Researcher: The target is a staphylococcal protein from Mammaliicoccus: MFNVVSNQLKQLILVSYYESLDTCAKQLDVKIKAMEEYILYLEQKRQNLFELIEKYTLELDNKYMDKIEDFKITYAKKLEDHDLVWLQKQINMLESDSAKIEETIKRTLDQIAHAVAERSMLTQMNSLL

The starting binder is a nanobody: QVQLQESGGGLVQAGGSLRLSCAASGTDVSDNFNGWYRQAPGKEREFVATIGILRGTRYADSVKGRFTISRDNAKNTVYLQMNSLKPEDTAVYYCAVIDRDDLGSLYWGQGTQVTVSS

Here is the predicted structure of the unmutated complex.
């Protein structure tokens, strides 16, 4: 009688432990997927920034080339133009934004690596039961 | 301290070729506008060629099809390949850098002499 009750209690404990591990594993899978989707979003945003940087750099090149052809450069110490200053400022801001996105991607990849290791541990623990 | 060192000038017969080099220090050529100018005796310094940040190029009409500007970012050096040289190309050739970060400040090398004999 006591051995039967003791075995039933052990089974209830094992089932509760399995359900807890299964819940944790499912939560990690959702979290990993959400972080992977976040990285795809960040990479698209970074690509958009690279395209804008390239667009403004091309515009900067063209404006400098236009000034060089129309200006006697031998008398100038600087090729000042309000549009050149504005374009350079926009490029600098976009490059700063791109660097912040790169840092966030690196941190998110590190978080994924930790979550995957934890998820792998849960699988191993389940196999021992 | 931006510094520019030109080299590769010399004496060459008409129809010959020379390659000028401009080694830069104190700035990265990849981040700036780079150009070649020349000055013949008794004349004003004139534009020859320029290369932009995205490697777009422009040339003076007198050198189009004969001269090629290029850039080697690893060596931090700008080149001017001069083919089919004419006596009219005789001048001191100057490398120039337009510093994008210093609001378009213009820096010059000391120049290299190119002499084209007939």
């Amino acid at each position: 009688m006591f051995n039967v009750v003791s075995n039933q209690l052990k089974q209830l404990i094992l089932v509760s432990y399995y359900e807890s591990l299964d819940t944790c594993a499912k939560q990690l899978d959702v979290k990993i997927k959400a972080m992977e989707e976040y990285i795809l979003y960040l990479e698209q945003k970074r690509q958009n920034l690279f395209e804008l940087i390239e667009k403004y750099t091309l515009e900067l090149d063209n404006k400098y080339m236009d000034k060089i052809e129309d200006f006697k450069i031998t008398y100038a110490k600087k090729l000042e133009d309000h549009d050149l200053v504005w374009l350079q400022k926009q490029i600098n801001m976009l490059e700063s934004d791109s660097a912040k996105i790169e840092e966030t991607i690196k941190r998110t990849l590190d978080q994924i690596a930790h979550a995957v290791a934890e998820r792998s541990m849960l699988t191993q623990m389940n196999s021992l039961l | 301290q931006v510094q520019l060192q030109e080299s590769g000038g010399g004496l060459v017969q008409a129809g010959g070729s020379l390659r000028l080099s401009c080694a830069a220090s104190g700035t990265d050529v990849s981040d700036n506008f780079n150009g070649w100018y020349r000055q013949a005796p008794g004349k004003e310094r004139e534009f020859v060629a320029t290369i932009g940040i995205l490697r777009g190029t422009r040339y003076a009409d007198s050198v189009k099809g004969r001269f090629t500007i290029s850039r080697d970012n690893a060596k931090n050096t700008v080149y001017l390949q001069m083919n089919s040289l004419k006596p009219e190309d005789t001048a001191v050739y100057y490398c120039a850098v337009i510093d994008r970060d210093d609001l378009g400040s213009l820096y010059w090398g000391q120049g290299t002499q190119v002499t084209v004999s007939s």

Where do they meet?

Modeller: Numbering sequentially along each chain, the site spans target helical residues from Thr57 to Asn92 and the intervening Ala76 to Leu79 loop. All structures and binding effects here are computed, not measured.

Researcher: Every substitution is in the binder, starting with Asp102Gln in CDR3, where the aspartate grazes target Lys78. What is the predicted binding consequence?

Modeller: None. Glutamine also grazes Lys78, so the charge seems dispensable. The parent sequence, our best so far, changes only when a step improves on it.

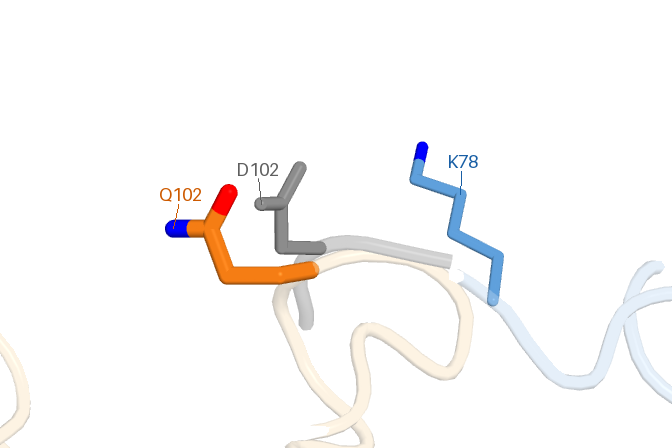
Asp102Gln beside target Lys78, with the old side chain gray, the new orange and target residues blue. Here and below, any dashes link polar atoms that lie close in one sampled model; the text counts only contacts that most of the models share.

Researcher: In CDR2, Arg58 lies against target Met65 and forms salt bridges with Asp66 and Glu69. How does Arg58Gly compare with the parent sequence?

Modeller: It matches closely in predicted affinity. Glycine hardly reaches Met65, but binder Thr50 gains contacts with target Tyr64 and Ile68, perhaps compensating.

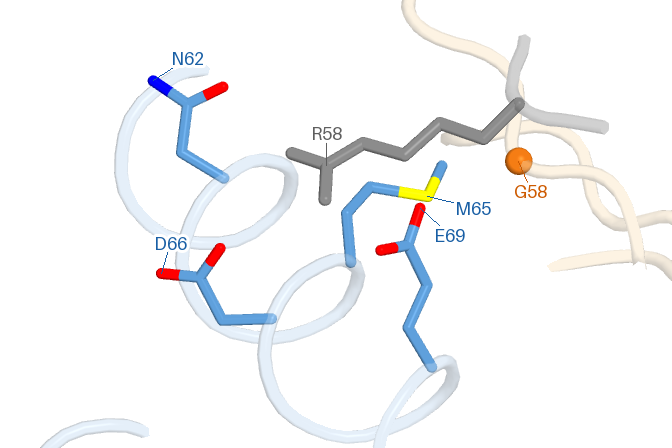
Arg58Gly with target Met65, Asp66 and Glu69.

Researcher: Gly56 in CDR2 skims target Met65. In what direction, if any, would Gly56Asp move binding?

Modeller: Downward, by prediction. No reliable pose emerges, so contacts cannot explain it. Repulsion from target Asp61 is one possibility.

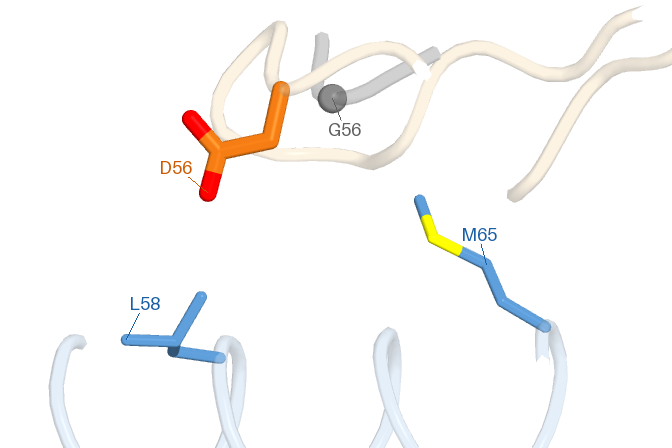
Gly56Asp with target Leu58 and Met65.

Researcher: Arg58Ser comes with Arg100His. Arg58 has its salt bridges, while Arg100 in CDR3 touches target Leu60 and hydrogen-bonds to Gln88. The predicted consequence?

Modeller: Decline. The variant cannot be placed confidently. Since position 58 tolerates glycine, suspicion falls on His100, though neither substitution is isolated.

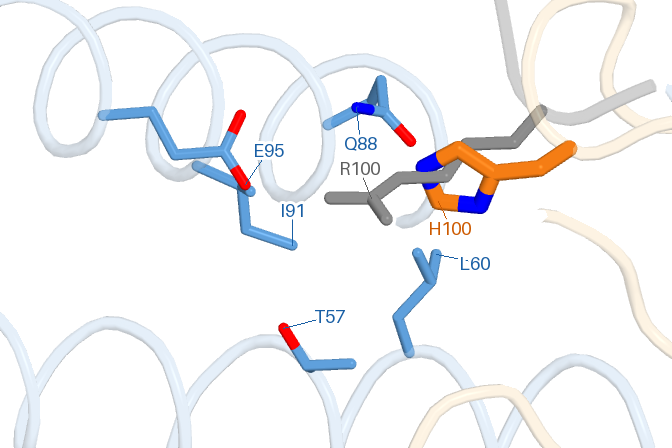
Arg100His with target Leu60, Gln88 and Ile91.

Researcher: Ile98 in CDR3 rests against target Tyr64, Ile68 and Leu79. How does Ile98Ser compare?

Modeller: Predicted affinity is about level. Serine hydrogen-bonds to Tyr64, and binder Leu103 reaches target Leu84, possibly offsetting the lost hydrophobic contact.

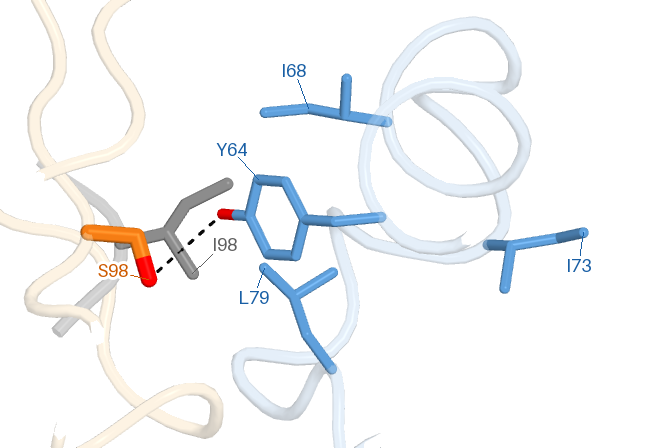
Ile98Ser with target Tyr64, Ile68 and Leu79.

Researcher: Ser105 in CDR3 leans on target Lys78. Which way, if any, would Ser105Glu move binding?

Modeller: It is expected to stay put. Glutamate only brushes target Lys77 and Lys78, forming no salt bridge, so nearby opposite charges appear insufficient.

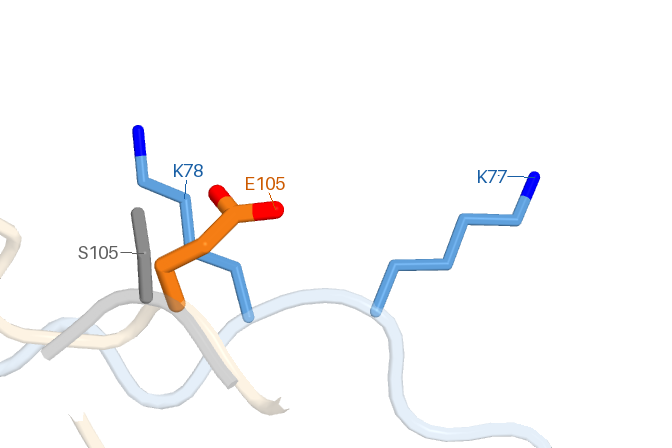
Ser105Glu with target Lys77 and Lys78.

Researcher: Ile98Val shortens the side chain touching target Tyr64, Ile68 and Leu79. A verdict on the predicted effect?

Modeller: None. Valine keeps those contacts, suggesting that isoleucine's extra carbon adds little.

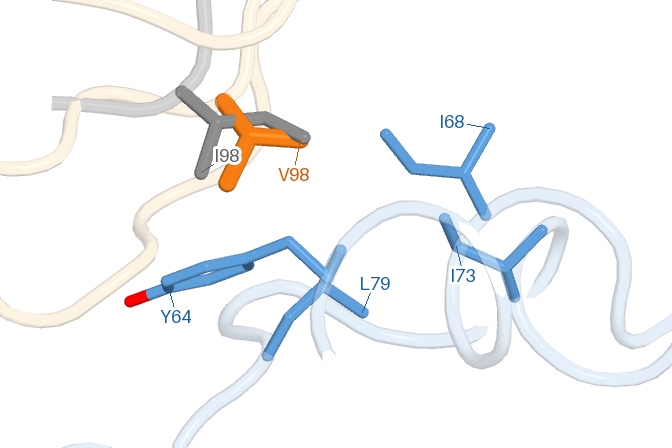
Ile98Val with target Tyr64, Ile68 and Leu79.

Researcher: This step pairs Arg58Lys with Leu106Ile. Arg58 bridges to target Asp66 and Glu69; Leu106 in CDR3 touches target Ile73 and shares a backbone hydrogen bond with Lys77. How does the pair compare?

Modeller: It outperforms the parent sequence in predicted affinity, and both substitutions carry forward. Lysine keeps the Glu69 bridge and hydrogen-bonds to target Met65's backbone. Isoleucine retains leucine's contacts and adds packing against target Ala76, Lys77 and Lys78. Branching nearer the backbone may suit this loop, but the credit cannot be divided.

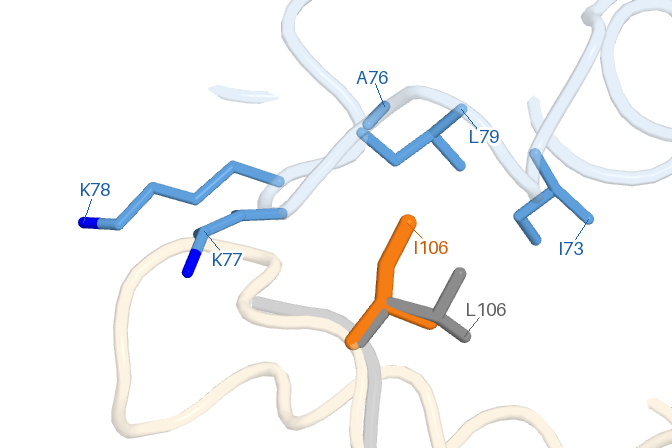
Leu106Ile with target Ile73, Ala76, Lys77 and Lys78.

Researcher: Gly56 and CDR3's Leu103 scarcely reach target Met65 and Lys78, respectively. In what direction, if any, would Gly56Ser with Leu103Trp move binding?

Modeller: Upward, by prediction, and both join the parent sequence. Serine hydrogen-bonds to target Asp61, while tryptophan lies across target Val85, Gln88 and Lys89. The new bond, the broad ring's coverage of the helix, or both could be responsible.

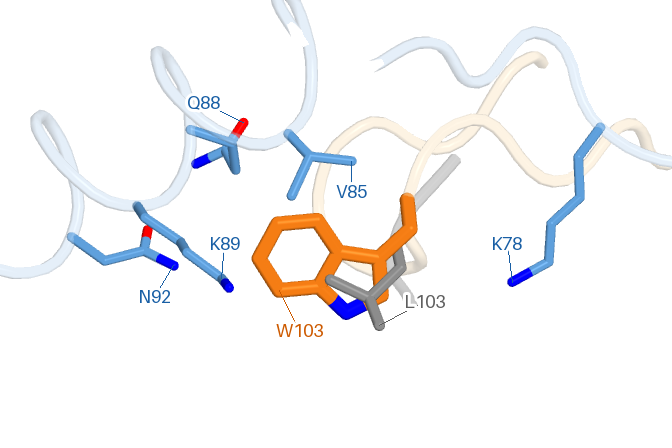
Leu103Trp with target Val85, Gln88 and Lys89.

Researcher: Phe33 in CDR1 now contacts target Asp61, Tyr64, Met65 and Ile68, and Trp103 covers that helix. What is the predicted effect of Phe33Leu with Trp103Tyr?

Modeller: None. Leucine keeps Tyr64 and Met65, and tyrosine covers the same residues as tryptophan, suggesting another aromatic ring can serve.

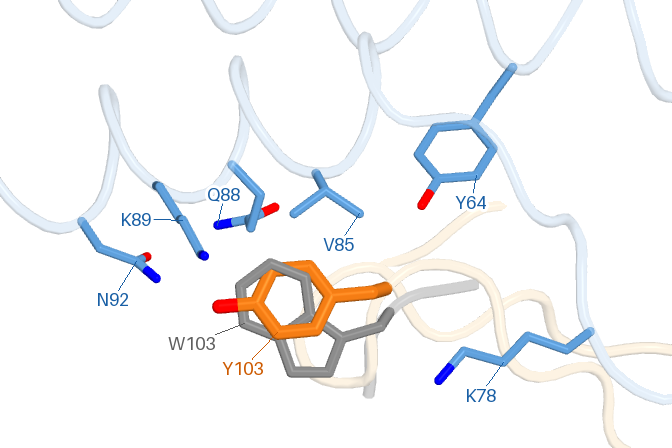
Trp103Tyr with target Val85, Gln88 and Lys89.

Researcher: Trp103 sits on the helix, and Ile106 now meets target Phe71 and Lys77 through Leu79. How does Trp103Leu with Ile106Leu compare?

Modeller: It falls short in predicted affinity. Leu103 makes only glancing contact, while Leu106 touches target Phe71 and Ala76 but lacks the backbone bond to Lys77. Either loss could matter.

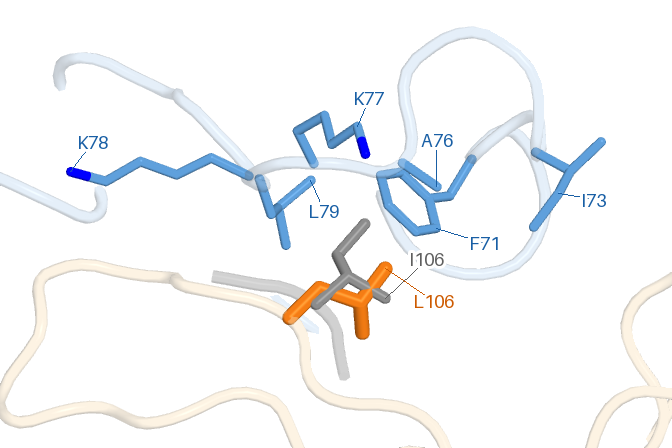
Ile106Leu with target Phe71, Ala76 and Lys77.

Researcher: Lys58 currently touches target Met65 and bridges to Asp66 and Glu69. Would Lys58Arg move binding either way?

Modeller: Predicted binding stays put. Arginine makes the same contacts, which hints that Ile106 drives the earlier paired gain.

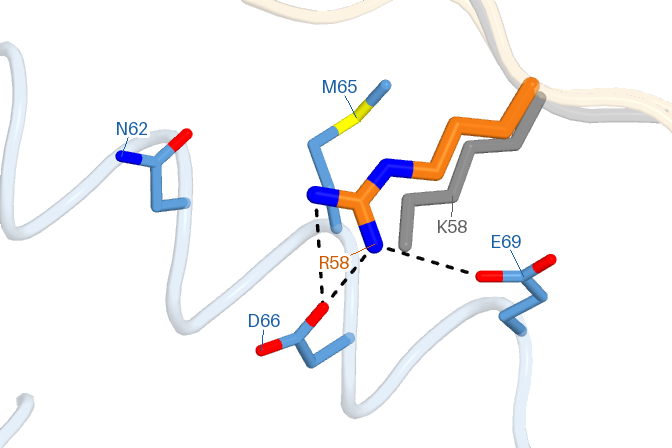
Lys58Arg with target Met65, Asp66 and Glu69.

Researcher: Trp103Leu alone replaces the ring lying on target Val85, Gln88 and Lys89. The predicted consequence?

Modeller: Decline. Leucine merely skims target Lys78, Leu79 and Val85. This isolates a contribution from Trp103, probably because its ring spans a surface leucine cannot.

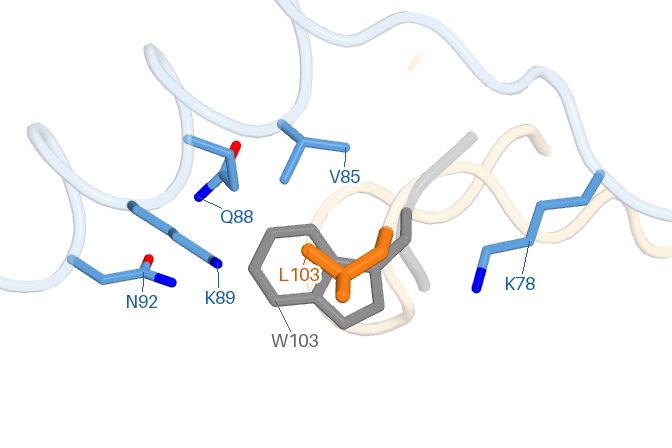
Trp103Leu with target Val85, Gln88 and Lys89.

Researcher: Gly104 in CDR3 hydrogen-bonds through its backbone to target Tyr64 and Leu79. How does Gly104Phe compare?

Modeller: It beats the parent sequence in predicted affinity and carries forward. Phenylalanine keeps the Leu79 bond and nestles among target Leu60, Leu79, Leu84, Val85 and Gln88. Filling this largely hydrophobic pocket likely outweighs losing the Tyr64 bond and some contacts elsewhere.

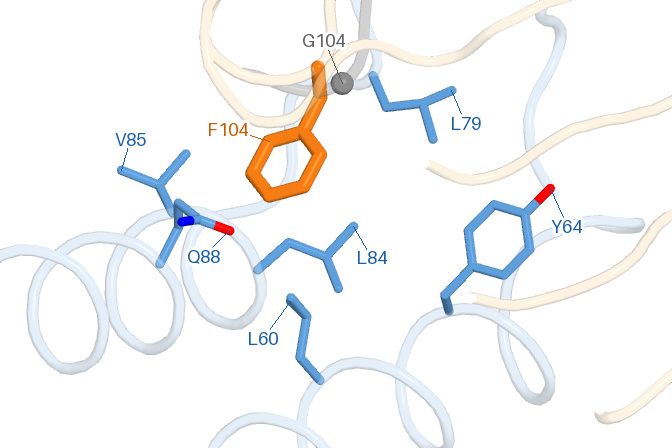
Gly104Phe with target Leu60, Leu79, Leu84, Val85 and Gln88.

Researcher: Leu54 in CDR2 touches target Thr57, Leu58 and Asp61; Ile106 lies along target Ile73 and the loop. Which way, if any, would Leu54Phe with Ile106Val move binding?

Modeller: Neither way, by prediction. Phenylalanine finds no new partners, and valine gives up only target Ala76. Both positions seem to allow some variation in hydrophobic size.

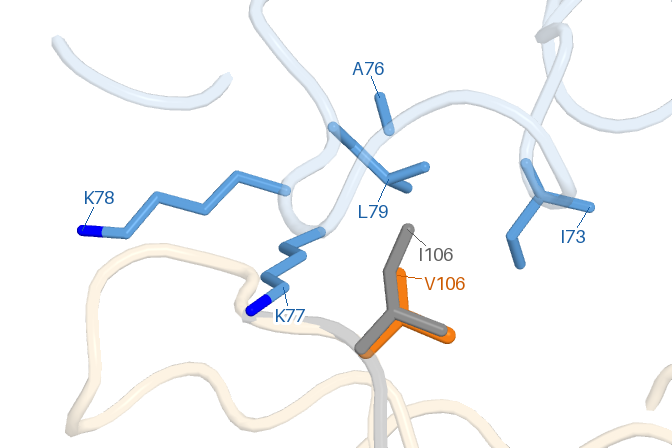
Ile106Val with target Ile73 and Ala76 through Leu79.

Researcher: Lys58 engages target Met65 and Glu69, and Ile106 holds those loop contacts. A verdict on the predicted effect of Lys58Arg with Ile106Glu?

Modeller: Decline. Arginine keeps the Glu69 bridge, but glutamate loses the packing and the backbone bond to target Lys77. Since Lys58Arg alone is neutral earlier, the likely cause is a charge where hydrophobic contact is needed.

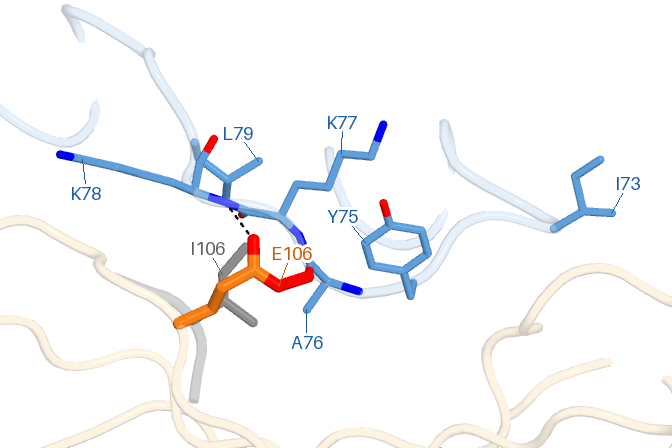
Ile106Glu with target Ile73, Tyr75, Ala76 and Lys77.

Researcher: Which design is best overall?

Modeller: The one carrying Gly56Ser, Arg58Lys, Leu103Trp, Gly104Phe and Leu106Ile. It is predicted to bind far better than the start, with moderate confidence in the interface.

Its sequence is: QVQLQESGGGLVQAGGSLRLSCAASGTDVSDNFNGWYRQAPGKEREFVATIGILRSTKYADSVKGRFTISRDNAKNTVYLQMNSLKPEDTAVYYCAVIDRDDWFSIYWGQGTQVTVSS

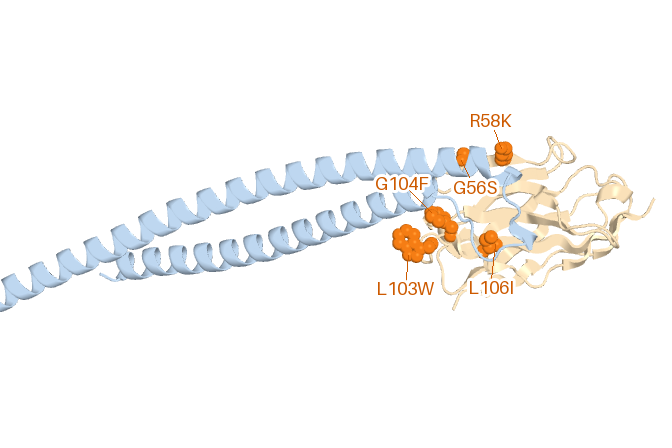
The final complex, with the target pale blue, the binder pale orange and substituted side chains as orange spheres.

Researcher: What does this target want from a binder?

Modeller: The predictions favor hydrophobic coverage from CDR3: a large aromatic at 103 over target Val85, Gln88 and Lys89, phenylalanine at 104 in the leucine-lined pocket, and isoleucine or valine at 106 against target Ile73 and the loop. They support preserving the backbone bonds to target Lys77 and Leu79 and, less certainly, binder Ser56 and Arg100. Binder positions 58, 98, 102 and 105 appear more forgiving. The predictions argue against aspartate at 56 and leucine at 103 and, from paired substitutions only, glutamate at 106 and histidine at 100.